# Fitting a nanobody around a tryptophan

A tryptophan, with its broad aromatic ring, sits on a helix of our target, a putative HAD-superfamily hydrolase from Streptomyces. Around it lie leucines, prolines, alanines, arginines and a loop. The binder is a 121-residue nanobody, numbered sequentially rather than by an antibody scheme. Every structure here is computed, and every verdict on binding is drawn from those models, not from measurement.

Target sequence: MELPEDCAGVLLDLDDTLIDFSEASPAALAHVLGPDADFAEWMELTEELYPRFTAGAIGYRELERRRLAALLTRMGRPVPDVPELDAVEAHRRREVESRLRLYPDVLPFLARVRASGRRIGVLSNSDGPQQRRRTEQLGLAPWLDAMTVSGDTGIAKPRREAFALACRRLGVPAARTVHIGDSLEADALGAHGAGLGAVWLHRPHRGPTPPPPARGVAVATTLDALV

Starting nanobody, the first running best: QVQLQESGGGLVQAGGSLRLSCAASGRTFSINVMGWFRQAPGKEREFVAAIQWRGVITNYADSVKGRFTISRDNAKNTVYLQMNSLKPEDTAVYYCAAFAKYGDAPIKTYWGQGTQVTVSS

## 1. Phe29Ser and Val33Ile

Problem: In the binder's CDR1, Phe29 has no lasting target contact, while Val33 rests against target Trp143. What do Phe29Ser and Val33Ile do to predicted binding?

Solution: They strengthen it greatly, and both carry forward. Ser29 stays off the target, but Ile33 reaches target Pro142 as well as Trp143. Its extra carbon plausibly fills a nonpolar gap, though neither mutation is tested alone.

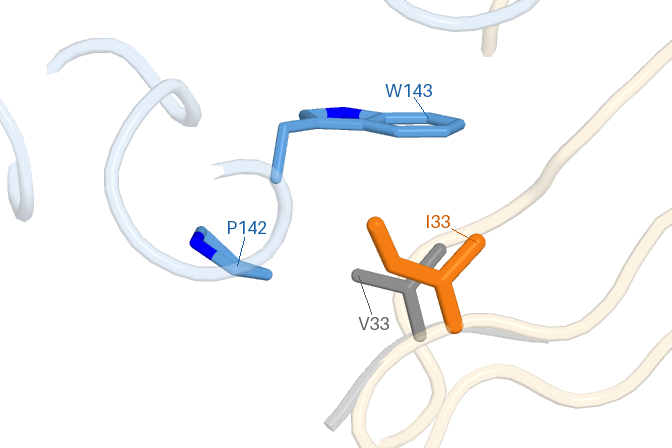
Val33Ile beside target Pro142 and Trp143, with the old side chain gray, the new one orange and target residues blue. Each close-up shows one of several predicted models, with close polar atoms joined by dashes; some don't hold up in repeat predictions, and the text doesn't count them.

## 2. Thr58Ile

Problem: Binder Thr58, in CDR2, only grazes target Leu107. Does the Thr58Ile variant lose predicted affinity?

Solution: Yes, a great deal, so Thr58 stays. Ile58 makes no steady contact. Binder Ile57 now meets target Gly139, while binder Asn59 loses its hydrogen bond to the target's Leu107 backbone, suggesting that CDR2 shifts unfavourably.

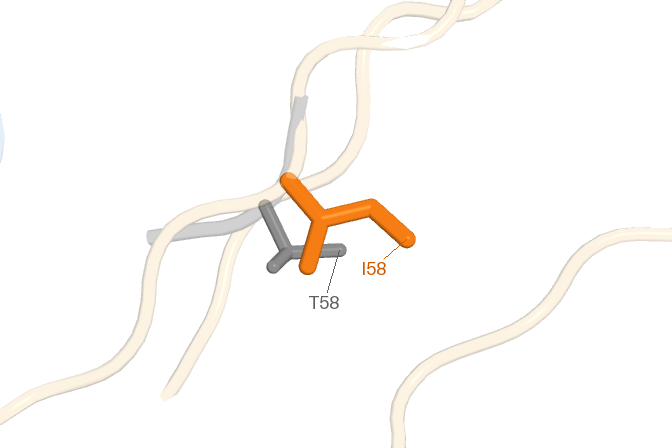
Thr58Ile, with no target residue near enough to draw.

## 3. Asn32Tyr and Phe99Trp

Problem: Binder Asn32 brushes target Pro142, and Phe99, in CDR3, lies against target Arg114 and Trp143. Where does the Asn32Tyr, Phe99Trp variant land relative to the running best?

Solution: Far below it in predicted binding. The model cannot place this variant reliably, so new contacts are unknown. Either larger side chain may crowd the interface.

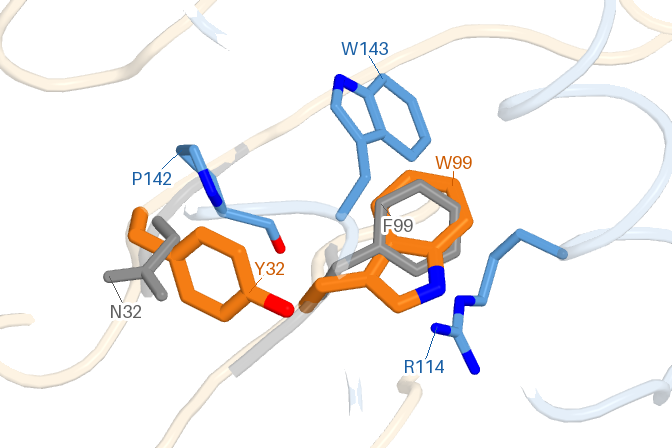
Phe99Trp and Asn32Tyr overlaid on the earlier pose, with target Arg114, Pro142 and Trp143.

## 4. Ile33Phe and Phe99Leu

Problem: Binder Ile33 touches target Pro142 and Trp143, and binder Phe99 touches target Arg114 and Trp143. Do Ile33Phe and Phe99Leu favour binding or disfavour it?

Solution: They are predicted to disfavour it strongly, and no dependable pose emerges. Both positions remain hydrophobic, so shape probably matters at one or both.

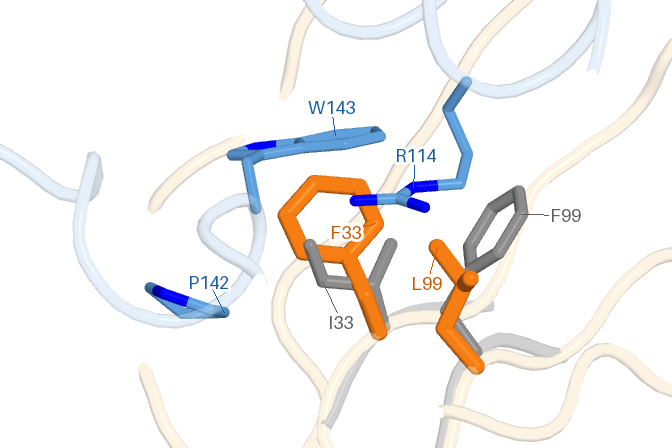
Ile33Phe and Phe99Leu overlaid on the earlier pose, with target Arg114, Pro142 and Trp143.

## 5. Asn32Pro and Ala50Asp

Problem: Binder Asn32 skims target Pro142, while Ala50, in CDR2, nestles against target Trp143. Will Asn32Pro and Ala50Asp let the binder engage more strongly?

Solution: No, far less strongly in the model, which leaves the placement uncertain. Aspartate may bury a charge against the ring, and proline may distort CDR1.

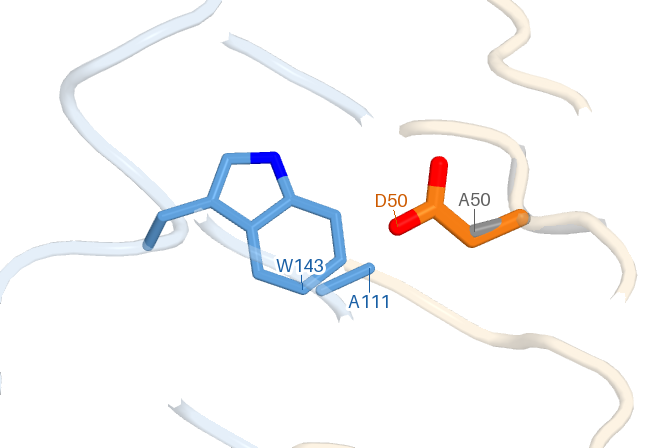
Ala50Asp overlaid on the earlier pose, with target Ala111 and Trp143.

## 6. Asn59Phe and Ile107Asn

Problem: Binder Asn59 touches target Leu107 and Pro108 and hydrogen-bonds to the former's backbone. Binder Ile107, in CDR3, presses on target Arg114 and Trp143, and its backbone bonds to target Asp145. What do Asn59Phe and Ile107Asn do to predicted binding?

Solution: They weaken it sharply, leaving no trustworthy pose. Phenylalanine may be too bulky, or asparagine too polar to replace isoleucine.

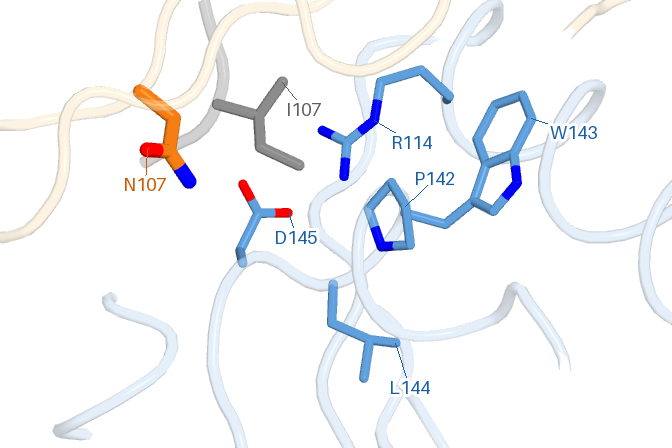
Ile107Asn overlaid on the earlier pose, with target Arg114, Trp143 and Asp145.

## 7. Asn59Ser and Lys101Arg

Problem: Binder Asn59 still meets target Leu107 and Pro108, and Lys101, in CDR3, just reaches target Leu144 and Asp145. Does the Asn59Ser, Lys101Arg variant lose predicted affinity?

Solution: No, it gains affinity and becomes the running best. Ser59 touches only target Leu107, without the hydrogen bond. Arg101 lies against target Asp145 and hydrogen-bonds to the backbone there and at Leu144. Arginine's forked tip suits backbone carbonyls, although either mutation could contribute.

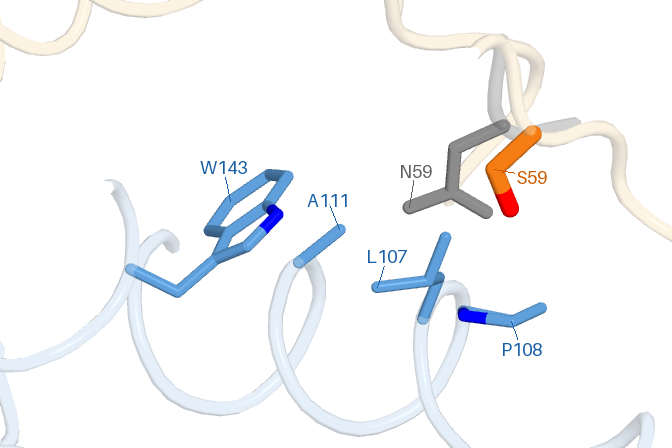
Asn59Ser with target Leu107, Pro108, Ala111 and Trp143.

## 8. Thr58Ile and Ile107Leu

Problem: Binder Thr58 is at the edge of target Leu107, while binder Ile107 contacts target Arg114, Trp143 and Asp145. Where does the Thr58Ile, Ile107Leu variant land?

Solution: Far below the running best in predicted binding, with its pose in doubt. Thr58Ile is already costly alone in trial 2, so we learn little about leucine.

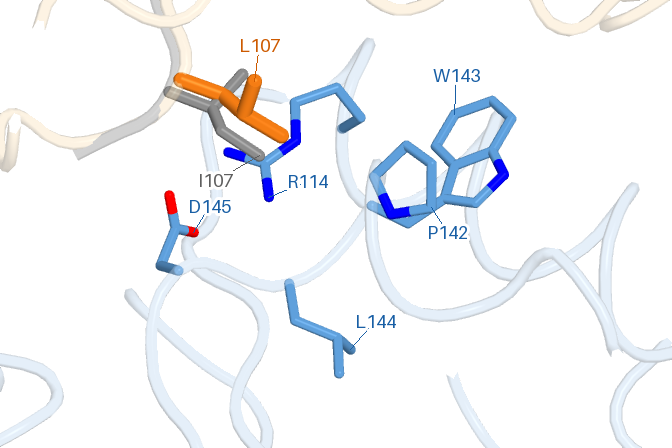
Ile107Leu with target Arg114, Trp143 and Asp145.

## 9. Ile33Arg and Ser59Glu

Problem: Binder Ile33 covers target Pro142 and Trp143, and binder Ser59 adjoins target Leu107. Do Ile33Arg and Ser59Glu favour binding or disfavour it?

Solution: They disfavour it heavily in the prediction, and no convincing complex forms. Both bring long, charged side chains to nonpolar surfaces, which probably compensate poorly for the water those charges lose.

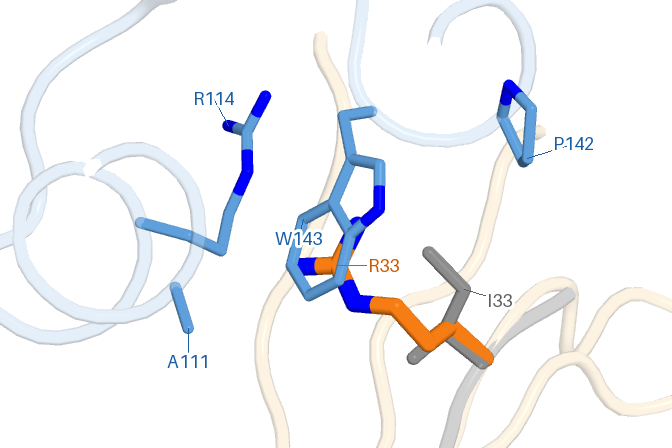
Ile33Arg overlaid on the earlier pose, with target Arg114, Pro142 and Trp143.

## 10. Arg54Lys and Ser59Ala

Problem: In the binder's CDR2, Arg54 has no stable target contact and Ser59 leans on target Leu107. Will Arg54Lys and Ser59Ala let the binder engage more strongly?

Solution: Yes, more strongly by prediction, and both are kept. Lys54 remains clear of the target, and Ala59 preserves the leucine contact. A methyl group may suit that greasy neighbour better than a hydroxyl, but the mutations' effects cannot be separated.

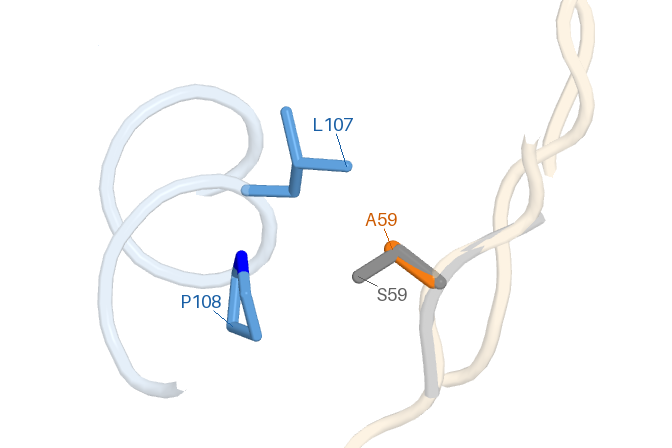
Ser59Ala with target Leu107 and Pro108.

## 11. Asn32Tyr and Ala59Tyr

Problem: Binder Asn32 now rests on target Pro142, and binder Ala59 on target Leu107. What do Asn32Tyr and Ala59Tyr do to predicted binding?

Solution: They weaken it severely, and the binder's position becomes unclear. Crowding is plausible at either site, since neither accepts an aromatic ring in the earlier pairings.

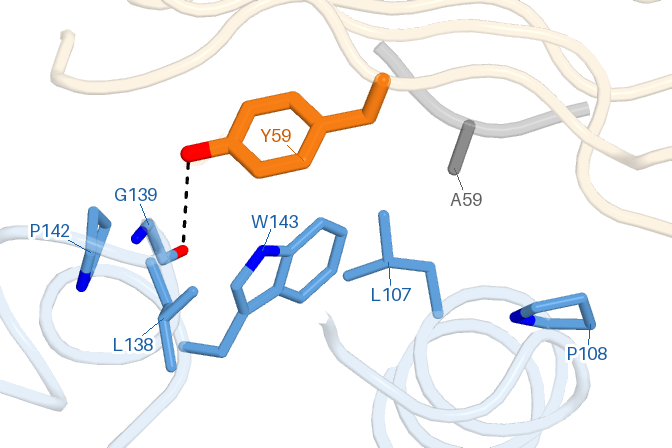
Ala59Tyr with target residues including Leu107, Pro108 and Trp143.

## 12. Ala59Asn and Ile107Arg

Problem: Binder Ala59 touches target Leu107. Binder Ile107 spans target Arg114, Trp143, Leu144 and Asp145. Does the Ala59Asn, Ile107Arg variant lose predicted affinity?

Solution: Yes, much of it, and no reliable pose remains. Earlier designs dock with Asn59, so suspicion falls mainly on Arg107, which would bring positive charge near target Arg114.

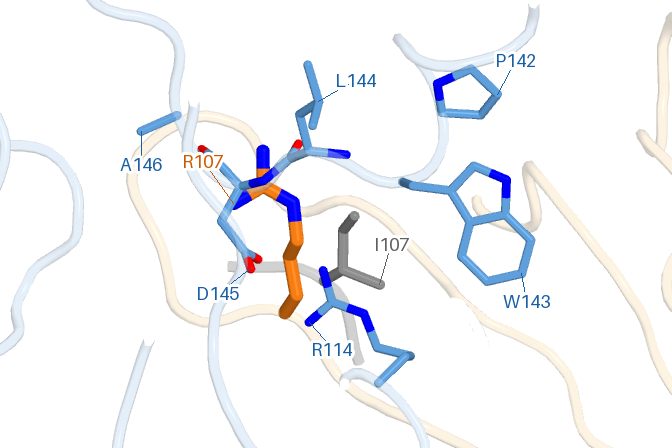
Ile107Arg overlaid on the earlier pose, with target Arg114, Trp143 and Asp145.

## 13. Ser29Asp

Problem: Binder Ser29 makes no persistent contact with the target. Where does the Ser29Asp variant land relative to the running best?

Solution: On par in predicted binding, so Ser29 stays. Aspartate also misses the target, which probably explains why its charge matters little.

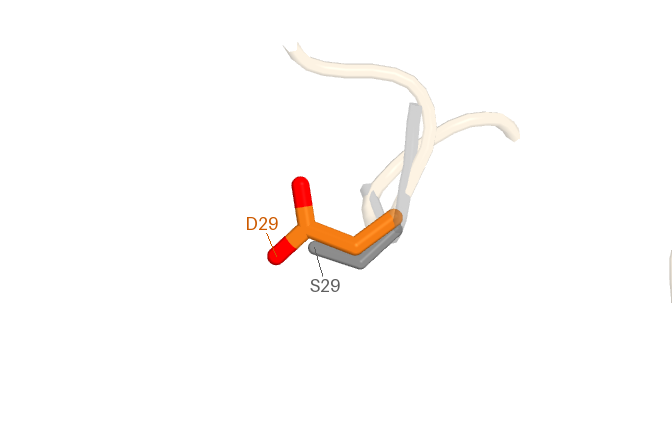
Ser29Asp, with no target residue close enough to show.

## 14. Tyr102Asp

Problem: Binder Tyr102, in CDR3, has no steady partner on the target. Does Tyr102Asp favour binding or disfavour it?

Solution: It favours predicted binding and carries forward. Asp102 has no steady partner either, but binder Asn32 gains a hydrogen bond to the target's Pro142 backbone. The effect may be indirect, through how the loops settle; the contacts do not show how.

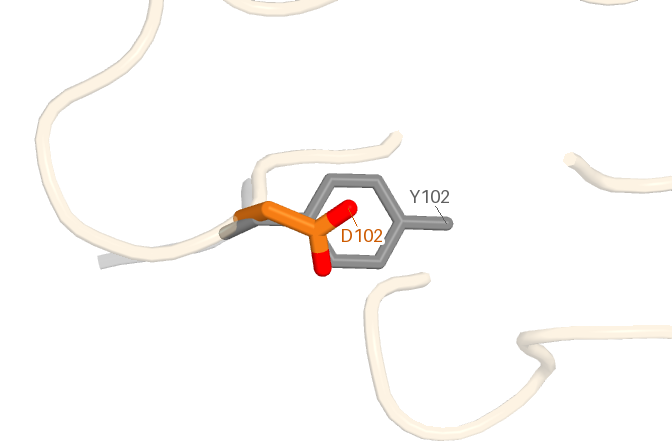
Tyr102Asp, with no target residue within drawing range.

## 15. Phe99Arg and Arg101Glu

Problem: Binder Phe99 sits against target Arg114 and Trp143, and binder Arg101 bonds to the backbone of target Leu144 and Asp145. Will Phe99Arg and Arg101Glu let the binder engage more strongly?

Solution: No, far less strongly in the model, which finds no secure placement. Each mutation could set like charges together, Arg99 near target Arg114 and Glu101 near target Asp145.

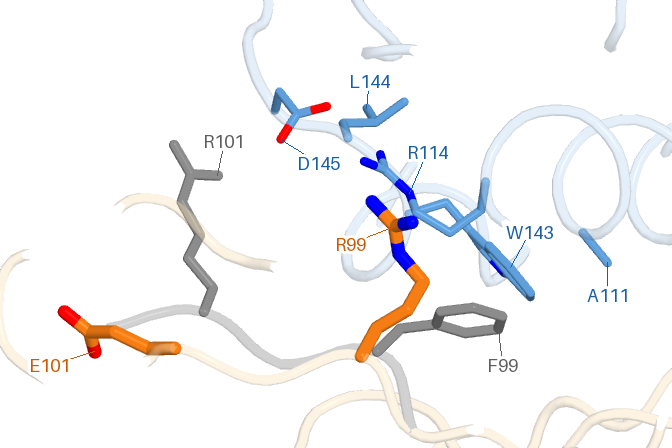
Phe99Arg and Arg101Glu overlaid on the earlier pose, with target Arg114, Trp143, Leu144 and Asp145.

## What this target wants

The overall best comes from trial 14 and carries Phe29Ser, Val33Ile, Arg54Lys, Asn59Ala, Lys101Arg and Tyr102Asp. Its interface is confidently modelled, and its predicted binding far exceeds the start's.

Final sequence: QVQLQESGGGLVQAGGSLRLSCAASGRTSSINIMGWFRQAPGKEREFVAAIQWKGVITAYADSVKGRFTISRDNAKNTVYLQMNSLKPEDTAVYYCAAFARDGDAPIKTYWGQGTQVTVSS

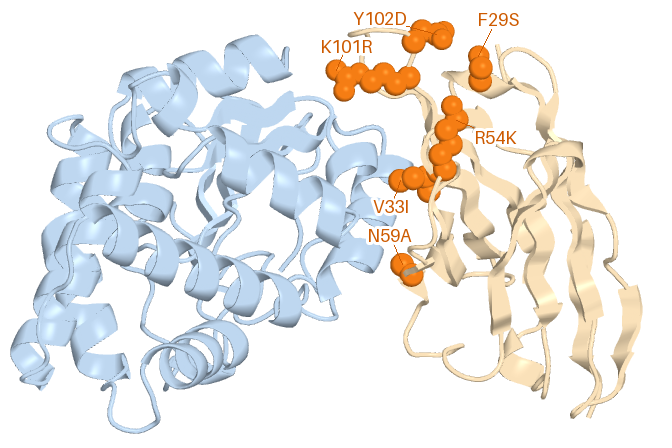
The final complex, with the target pale blue, the binder pale orange and side chains that differ from the start as orange spheres.

The predictions favour a close-fitting, nonpolar surround for target Trp143, supplied by binder Ile33, Ala50, Phe99 and Ile107. They favour a small side chain at binder position 59, facing target Leu107. Binder Phe37, Phe47 and Trp111, never varied here, extend the hydrophobic surface over target Pro108, Ala111 and Ala115.

Polar contacts in the favoured design go largely to the target's backbone: from binder Asn32 to Pro142, from Arg101 to Leu144 and Asp145, and from Thr109 to Arg114. Away from the target, aspartate is favoured over tyrosine at binder position 102.

The predictions argue against Thr58Ile. More tentatively, because these mutations come in pairs, they discourage aromatic bulk at binder positions 32, 33 and 59, reshaping Phe99, reversing Arg101's charge, and putting charged side chains against the nonpolar patch around target Trp143.